Binding an acidic surface of loops on a DUF4399 protein

An acidic surface made largely of loops is awkward to grip. Its carboxylates invite salt bridges but are well solvated, and flexible segments cost entropy to pin down. This was the problem posed by a DUF4399 domain-containing protein from Actinomycetes, possibly represented here by just one domain. Every structure and binding outcome below was computed, not measured.

Target sequence: MEIVEPAGGAEIGVPFTLVVDSSEELGPTDTGNHHVHVYFDGDDSSYEVIESGNGEEHEITADSPALEGLEPGEHTLNVSLRNADHSAAGADAEITVTVGEAGSGGSPSDDENDESEEPPDYDY

Starting binder, with 72 residues and three helices: SAAFFIYIVYRFIERLRRVGMTSREARRFKYIVLRRYIEARANGESFDSAYQYAFRQYKRWKRYLERRAAAQ

Predicted structure:
Amino acid sequence: MEIVEPAGGAEIGVPFTLVVDSSEELGPTDTGNHHVHVYFDGDDSSYEVIESGNGEEHEITADSPALEGLEPGEHTLNVSLRNADHSAAGADAEITVTVGEAGSGGSPSDDENDESEEPPDYDY
Amino acid sequence: SAAFFIYIVYRFIERLRRVGMTSREARRFKYIVLRRYIEARANGESFDSAYQYAFRQYKRWKRYLERRAAAQ
Repeated sequence: MEIVEPAGGAEIGVPFTLVVDSSEELGPTDTGNHHVHVYFDGDDSSYEVIESGNGEEHEITADSPALEGLEPGEHTLNVSLRNADHSAAGADAEITVTVGEAGSGGSPSDDENDESEEPPDYDY
Repeated sequence: SAAFFIYIVYRFIERLRRVGMTSREARRFKYIVLRRYIEARANGESFDSAYQYAFRQYKRWKRYLERRAAAQ
């Protein structure tokens, strides 16, 4: 397992491009194939999934769980090879990156006027 | 696996509790996302589909709790 892009020590934005090199063939998460979890600072509960395109460019966008709560500054970018059942396959890699200020040019998709103090309602 | 999904849910709760989620709210959050996981998997939906639902609920709760904390 290797992180081909970004390079170690790179400055990255949000979104950023990720390229991984795995010795195992990658496939959908619910098949018999391996896949990759992508996360930061060892937080393997908030991750992005790469299910194909070993050696291909994957764009990691601001709505990815991997980027949840990620502040600008120095971070560890982690990749972990996973079995089809989502358990660690034992191959992983990490690099240090510097995350820059996110480009915030997009319109907020949450323009609902409901700024209420109500807790989330699961029935919706 | 179900074990990994449960791990994810408890990690999300751990973060939400740090921003003020109560034990009652955490039990409700857990029940709902685990119920959705069971239903989704029984209906042939992917693990990722269930994960994305749980993550959306996590984000909604985080936003709500942060607003509630700021209003204190």

Binder helix 1 lay along the target's Asp43 to Tyr47 stretch. Helix 3 crossed target Pro65 and Glu68 and, with helix 2, met the target's C-terminal tail. Below, swapped residues belong to the binder and their contact partners to the target. The baseline is the best design so far, and a variant was carried forward only where stated.

The first variant was p.Phe12Asn + p.Arg60Val. Phe12 had grazed target Ser45 and Ser46, and Arg60 had rested on Pro120. Predicted affinity fell sharply, and no reliable binding pose emerged. Valine may have been too short to cover the proline, though either swap could have been responsible.

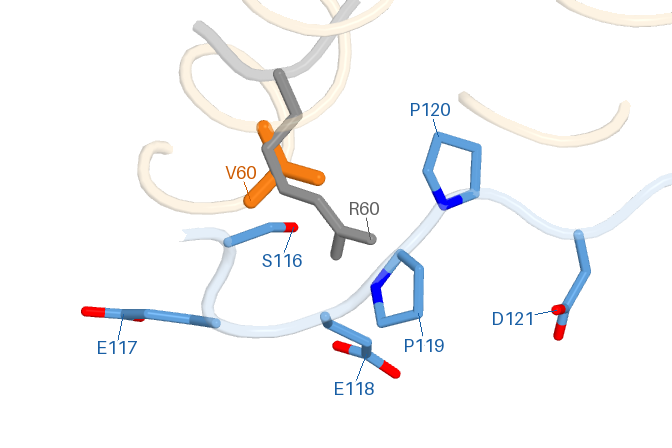
The p.Arg60Val swap near target Ser116 to Asp121, with the old side chain gray, the new one orange and the target blue. Only one of the repeated predictions is pictured each time, with dashes for its possible hydrogen bonds; the text counts only contacts that most of the models share.

In p.Ile32His + p.Tyr53Phe + p.Tyr64Trp, Ile32 had lain against target Tyr122, Tyr53 had brushed it, and Tyr64 had covered Glu117 to Pro120. The swaps probably made little difference to binding. His32 just reached Tyr124, Phe53 had no lasting partner, and Trp64 covered Glu118 to Pro120, apparently doing much the same job as tyrosine.

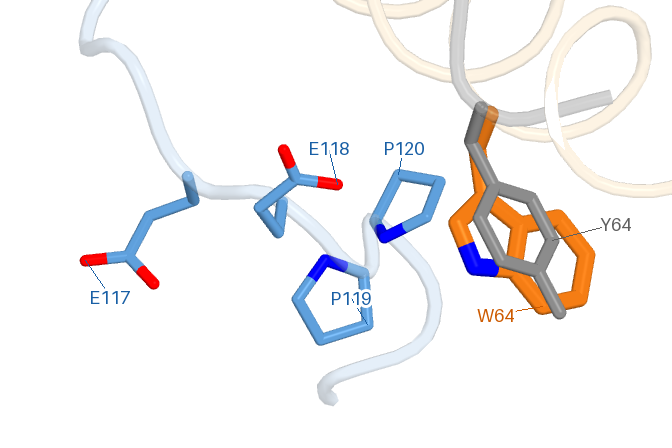
The p.Tyr64Trp swap beside target Glu117 to Pro120.

Next came p.Arg15Leu + p.Phe47Met + p.Tyr51Glu. Arg15 had paired with target Asp43 and hydrogen-bonded to Ser45 and Ser46. Phe47 had touched His86 and made a backbone bond to Asp30. Tyr51 had packed on Tyr47 and Pro65 while bonding to the backbone of Ser45 and Tyr47. The predicted hold became far looser, with no dependable pose. Losing a cation and adding an anion plausibly suited this acidic surface poorly.

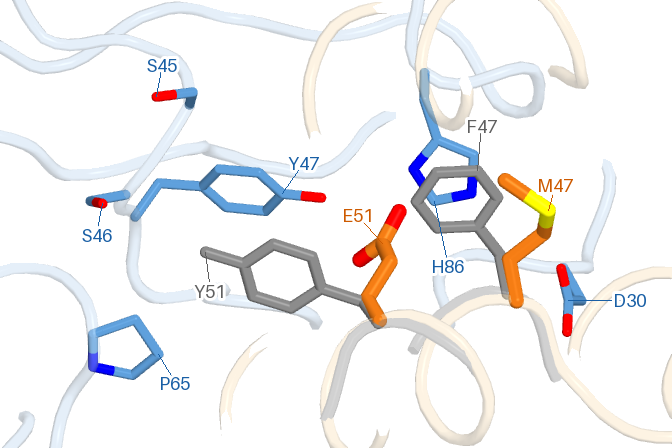
The p.Tyr51Glu and p.Phe47Met swaps, overlaid on the earlier pose, near target Tyr47, Pro65 and His86.

In p.Phe4Glu + p.Tyr64Lys + p.Arg67Leu, Phe4 had nestled among target His37, Tyr47 and His86, Tyr64 had covered the tail prolines, and Arg67 had skimmed Asp114 to Ser116. This binder was predicted to bind less tightly. Glu4 paired with Arg82 and still touched His86, but the pose shifted, Lys64 and Leu67 found no steady partners, and other tail contacts vanished. The new salt bridge apparently could not replace the lost ring packing.

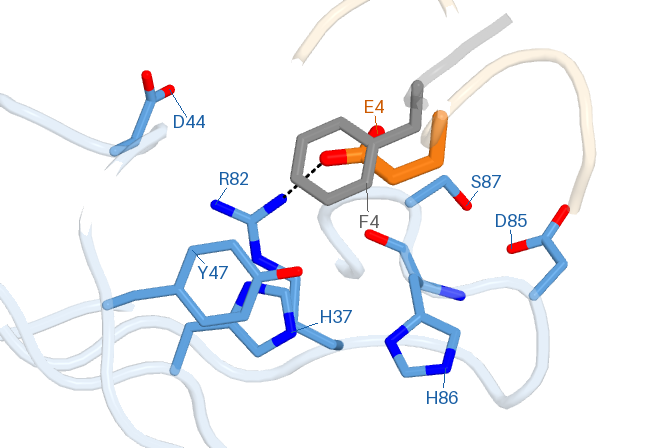
The p.Phe4Glu swap among target His37, Tyr47, Arg82 and His86.

The variant p.Ile32Phe + p.Phe47Asn + p.Tyr64Phe altered the residues facing target Tyr122, His86 and the tail prolines, respectively. It likely made a looser binder. Those contacts persisted, but the backbone bond to Asp30 and the contact with Glu117 were lost, while binder Phe29 gained Tyr122. These mixed changes did not point to one cause.

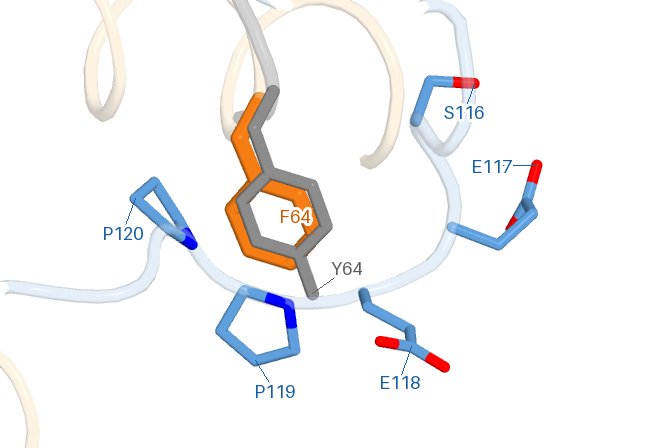
The p.Tyr64Phe swap beside target Ser116 to Pro120.

In p.Tyr7Ile + p.Phe47Ala + p.Tyr51Trp, Tyr7 had hydrogen-bonded to target Asp44, Phe47 had touched His86, and Tyr51 had bridged Tyr47 and Pro65. Binding was expected to decrease greatly, and no pose could be trusted. Both tyrosine hydroxyls were gone, and tryptophan may have fitted poorly where a smaller ring had sat.

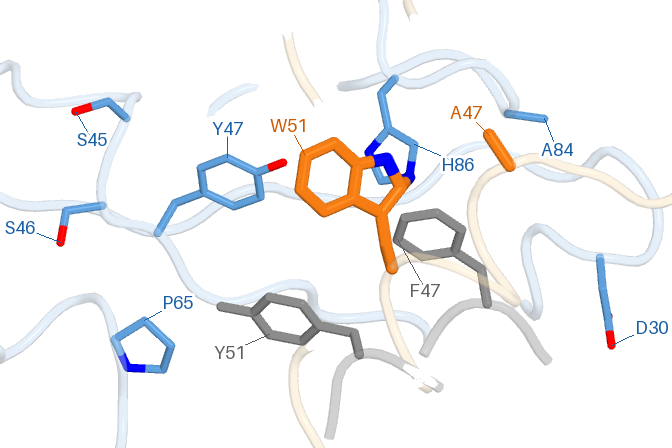
The p.Tyr51Trp and p.Phe47Ala swaps near target Tyr47, Pro65 and His86.

The pair p.Arg15Asn + p.Tyr51Leu replaced two residues that had bonded to the target's Asp43 to Tyr47 stretch. Predicted affinity dropped steeply, leaving no credible pose. Asparagine cannot form a salt bridge, and leucine has neither ring nor hydroxyl, so this stretch probably lost support from two sides.

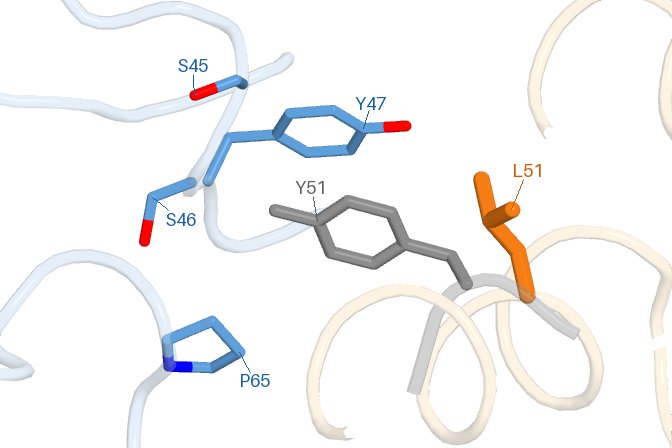
The p.Tyr51Leu swap near target Ser45, Ser46, Tyr47 and Pro65.

In p.Phe4Glu + p.Phe12Tyr + p.Ser46Phe, Phe4 had packed on target His37, Tyr47 and His86, Phe12 had grazed the serines, and binder Ser46 had lightly met Asp30. The swaps probably impaired binding severely, and the pose was unresolved. Glu4 had now appeared in two weakened variants, casting suspicion on it, although never in isolation.

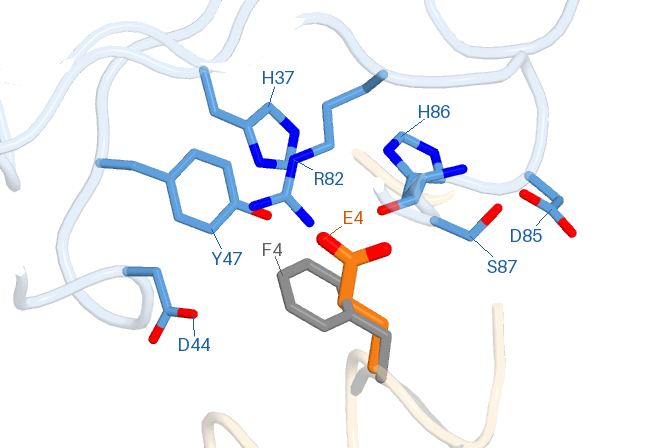
The p.Phe4Glu swap, overlaid on the earlier pose, near target His37, Tyr47, Arg82 and His86.

The pair p.Tyr53Phe + p.Tyr64Trp revisited a light contact with target Tyr122 and a broad one with Glu117 to Pro120. The modelled hold stayed about as it was. Phe53 lost its contact, while Trp64 kept the packing and bonded to the backbone of Ser116 and Glu118. Since including p.Ile32His had given the same outcome, that swap seemed roughly neutral.

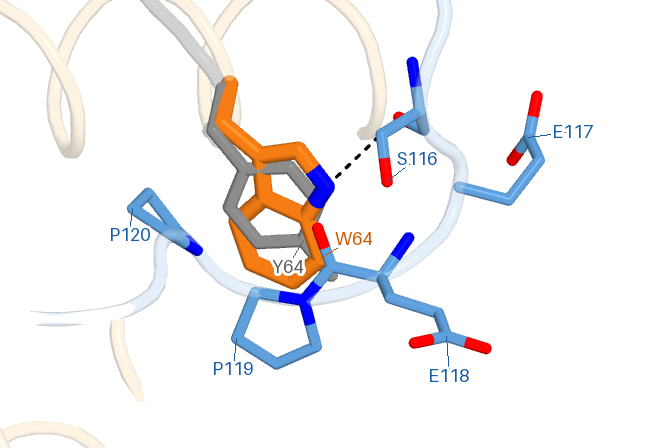
The p.Tyr64Trp swap beside target Ser116 to Pro120.

In p.Phe12Lys + p.Ile32His, Phe12 had scarcely reached target Ser45 and Ser46, and Ile32 had packed on Tyr122. This binder was predicted to bind more tightly and became the baseline. Lys12 hydrogen-bonded to Ser46 and the Ser45 backbone, while Arg15 released both serines. His32 kept Tyr122, which binder Phe29 also reached. Given histidine's earlier neutrality, lysine was the likelier contributor, offering a charged donor to a polar loop, though it was not tested alone.

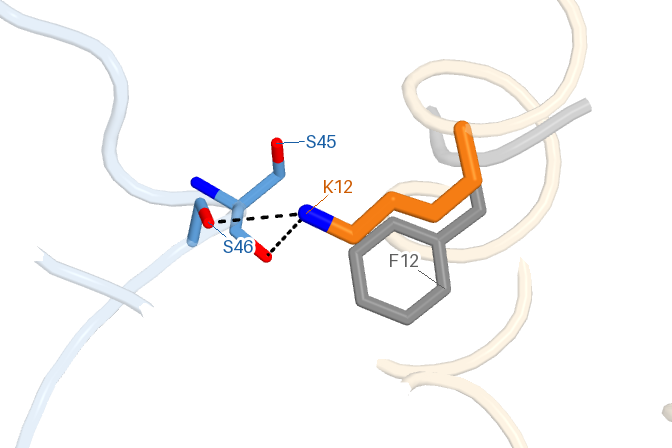
The p.Phe12Lys swap beside target Ser45 and Ser46.

The variant p.Arg11Lys + p.Lys12Arg + p.Arg15Lys exchanged cations. Arg11 and Arg15 had paired with target Asp43, and Lys12 had bonded to the serines. The result was likely neither tighter nor looser. Lys11 only packed on Ser45, Arg12 bonded to Ser46, and Lys15 kept Asp43, suggesting that one salt bridge there sufficed.

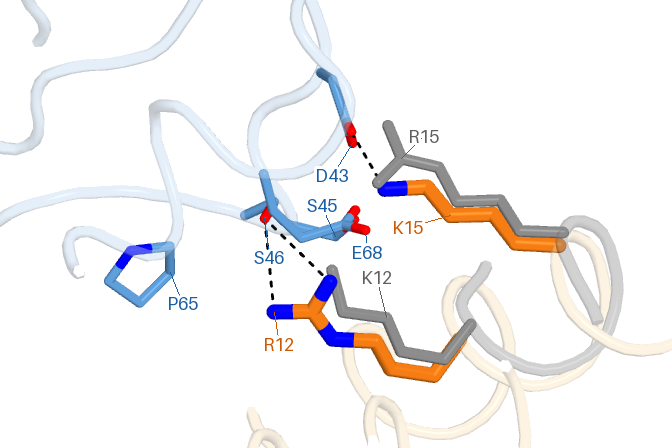
The p.Lys12Arg and p.Arg15Lys swaps near target Asp43, Ser45 and Ser46.

In p.Lys12Val + p.Tyr51Glu, Lys12 had bonded to target Ser45 and Ser46, and Tyr51 had held Tyr47 and Pro65. Binding was expected to decrease drastically, and no convincing pose remained. Valine offers no side-chain donor, and glutamate again put negative charge in place of a ring. Every variant lacking Tyr51 had fared very badly, though always with other swaps.

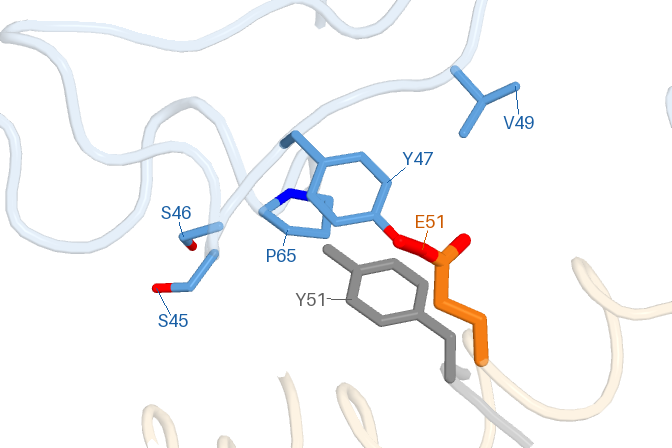
The p.Tyr51Glu swap near target Tyr47, Val49 and Pro65.

In p.Ala40Gly + p.Gln57Met + p.Tyr64Trp, Ala40 had lacked a steady partner, Gln57 had brushed target Asp121 and Tyr122, and Tyr64 had covered Glu117 to Pro120. Predicted affinity rose, and this became the baseline. Gly40 stayed out of contact, Met57 packed on Tyr122, and Trp64 lay on Glu118 to Pro120, bonding to the Glu118 backbone. Binder His32 and Arg36 engaged Tyr124, and Tyr53 bonded to the Asp123 backbone. A better-seated tail was a plausible explanation, but since Trp64 had appeared in neutral variants, it could not simply take the credit.

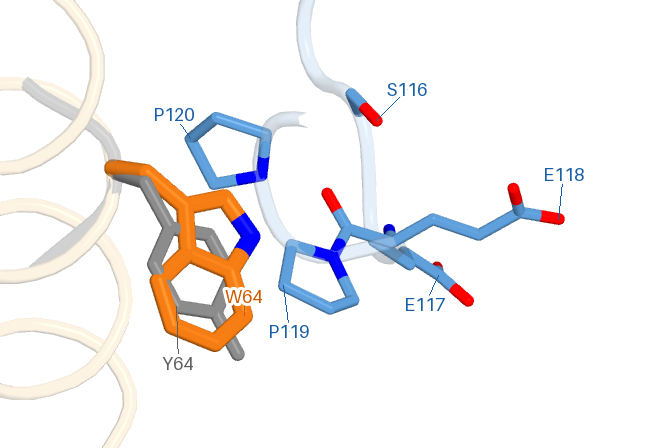
The p.Tyr64Trp swap beside target Ser116 to Pro120.

In p.Arg11Lys + p.Lys30Ala + p.Tyr53Phe, Arg11 had paired with target Asp43, Lys30 had had no regular partner, and Tyr53 had bonded to the Asp123 backbone. The swaps probably impaired binding. Lys11 kept only Ser45, Phe53 hardly reached Asp123, and binder Phe29 and His32 lost bonds to the tail tyrosines. The Tyr53 hydroxyl, previously dispensable, may have mattered now that it had a partner.

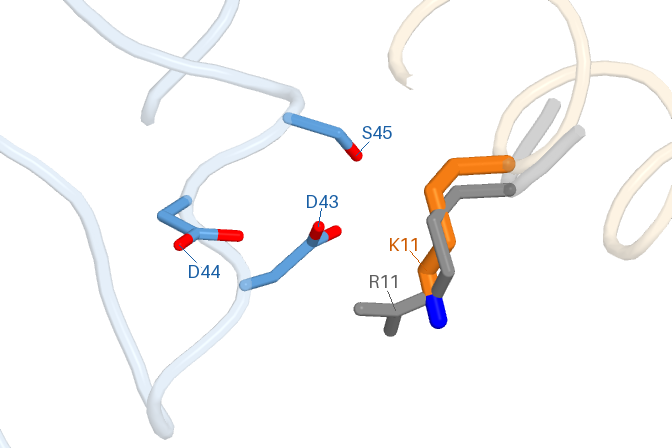
The p.Arg11Lys swap beside target Asp43, Asp44 and Ser45.

In p.Phe55Met + p.Tyr58Glu + p.Arg60Asn, Phe55 had covered target Pro65 and Glu68, Tyr58 had touched Glu68, and Arg60 had lain on Pro120 while pairing with Asp123. The predicted hold was much looser. Met55 retained only Pro65, Glu58 disengaged, and Asn60 kept Pro120 without the salt bridge. Repulsion between Glu58 and target Glu68 may have compounded these losses.

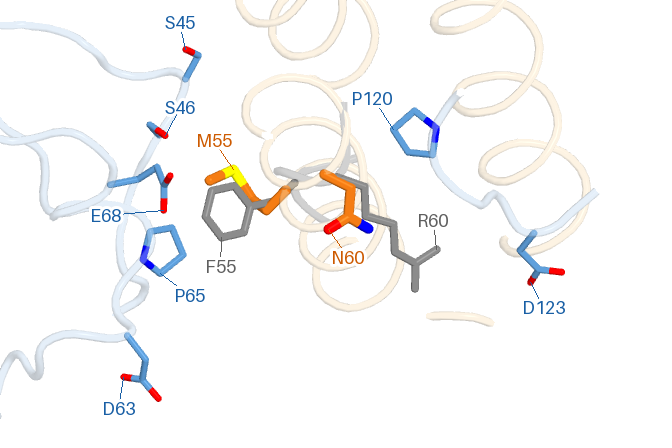
The p.Phe55Met and p.Arg60Asn swaps near target Pro65, Glu68, Pro120 and Asp123.

In p.Arg11Met + p.Arg15Lys + p.Arg24Ser, Arg11 and Arg15 had shared target Asp43, Arg11 had also touched Ser45, and Arg24 had made no stable contact. This binder was predicted to bind more tightly and became the baseline. Met11 packed on Ser45, Lys15 kept Asp43, and Ser24 remained unengaged. The contacts did not explain the gain, though less crowding of positive charges may have helped.

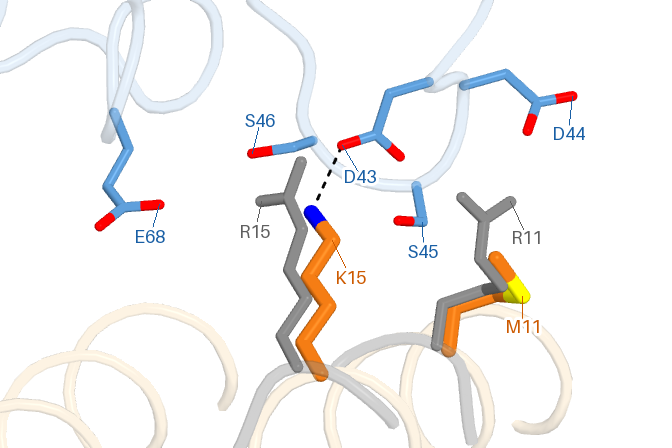
The p.Arg15Lys and p.Arg11Met swaps near target Asp43 to Ser46.

In p.His32Phe + p.Lys59Gln + p.Trp64Asp, His32 had packed on target Tyr122 and Tyr124 and bonded to the latter, Lys59 had skimmed Glu68 and Asp110, and Trp64 had covered Glu118 to Pro120. These swaps likely made a far looser binder, with no reliable pose. Aspartate would face an acidic tail without a ring to cover its prolines, and phenylalanine could not keep histidine's hydrogen bond.

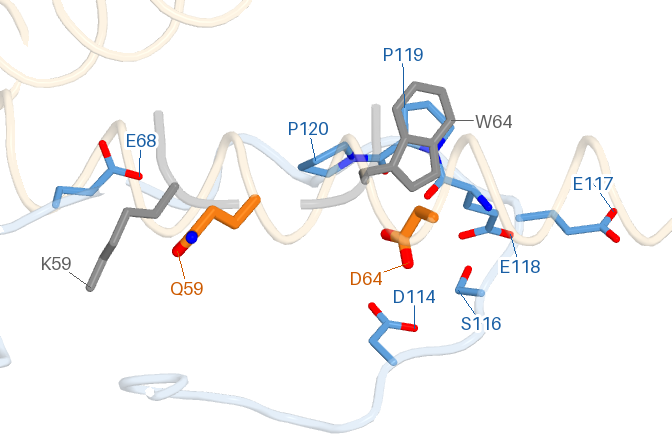
The p.Trp64Asp and p.Lys59Gln swaps, overlaid on the earlier pose, near target Glu68 and Glu117 to Pro120.

In p.Lys15Asn + p.Trp61Val + p.Lys62Arg, Lys15 had paired with target Asp43, Trp61 had spanned Pro119, Pro120 and Tyr122 while bonding to the tyrosine, and Lys62 had paired with Glu68. Binding was expected to decrease. Arg62 kept its salt bridge, but Asn15 disengaged and Val61 lost Pro119 and the hydrogen bond. Leaving Asp43 unpaired and the tail less covered were the likely costs.

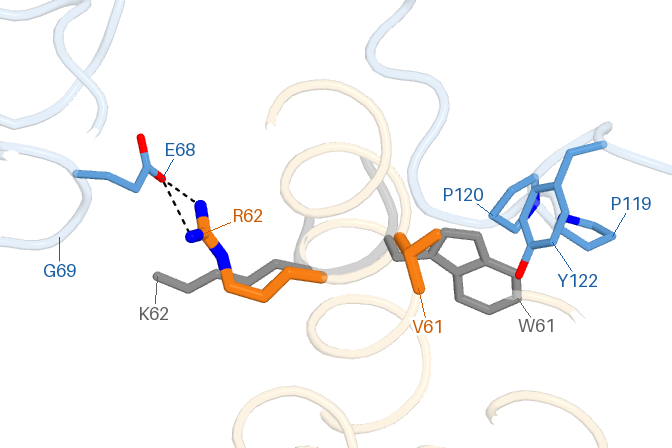
The p.Trp61Val and p.Lys62Arg swaps near target Glu68, Pro119, Pro120 and Tyr122.

The best design therefore carried p.Arg11Met + p.Phe12Lys + p.Arg15Lys + p.Arg24Ser + p.Ile32His + p.Ala40Gly + p.Gln57Met + p.Tyr64Trp. It was predicted to bind far better than the start, with a confidently modelled interface.

Final binder sequence: SAAFFIYIVYMKIEKLRRVGMTSSEARRFKYHVLRRYIEGRANGESFDSAYQYAFRMYKRWKRWLERRAAAQ

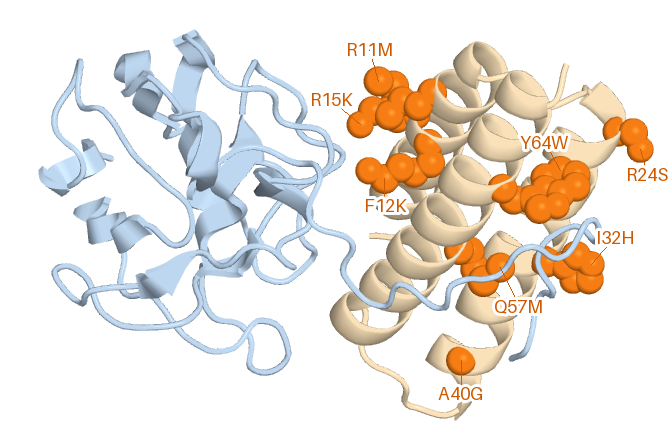
The final complex, with the target pale blue, the binder pale orange and side chains differing from the start shown as orange spheres.

Because swaps always came in groups, the lessons for single positions are inferences. On the target's folded body, the predictions favored binder Phe4 against His37, Tyr47 and His86, and Tyr51 against Tyr47 and Pro65, flanked by Phe47 and Phe55. The target's Asp43 to Ser46 loop suited Tyr7 at Asp44, a long cationic donor at binder position 12 and a cation at 15, while position 11 could be nonpolar. Target Glu68 paired with either lysine or arginine at binder position 62.

Along the target's tail, the predictions favored broad rings at binder positions 61 and 64 over the prolines, Met57 and His32 against the tyrosines, and Tyr53 and Arg60 at Asp123. They disfavored acids in place of interface rings, short side chains at binder positions 12, 15, 60 and 61, and the removal of hydroxyls that had found partners. Despite its acidity, this target appeared to want extensive ring packing and well-placed cations more than the greatest possible positive charge.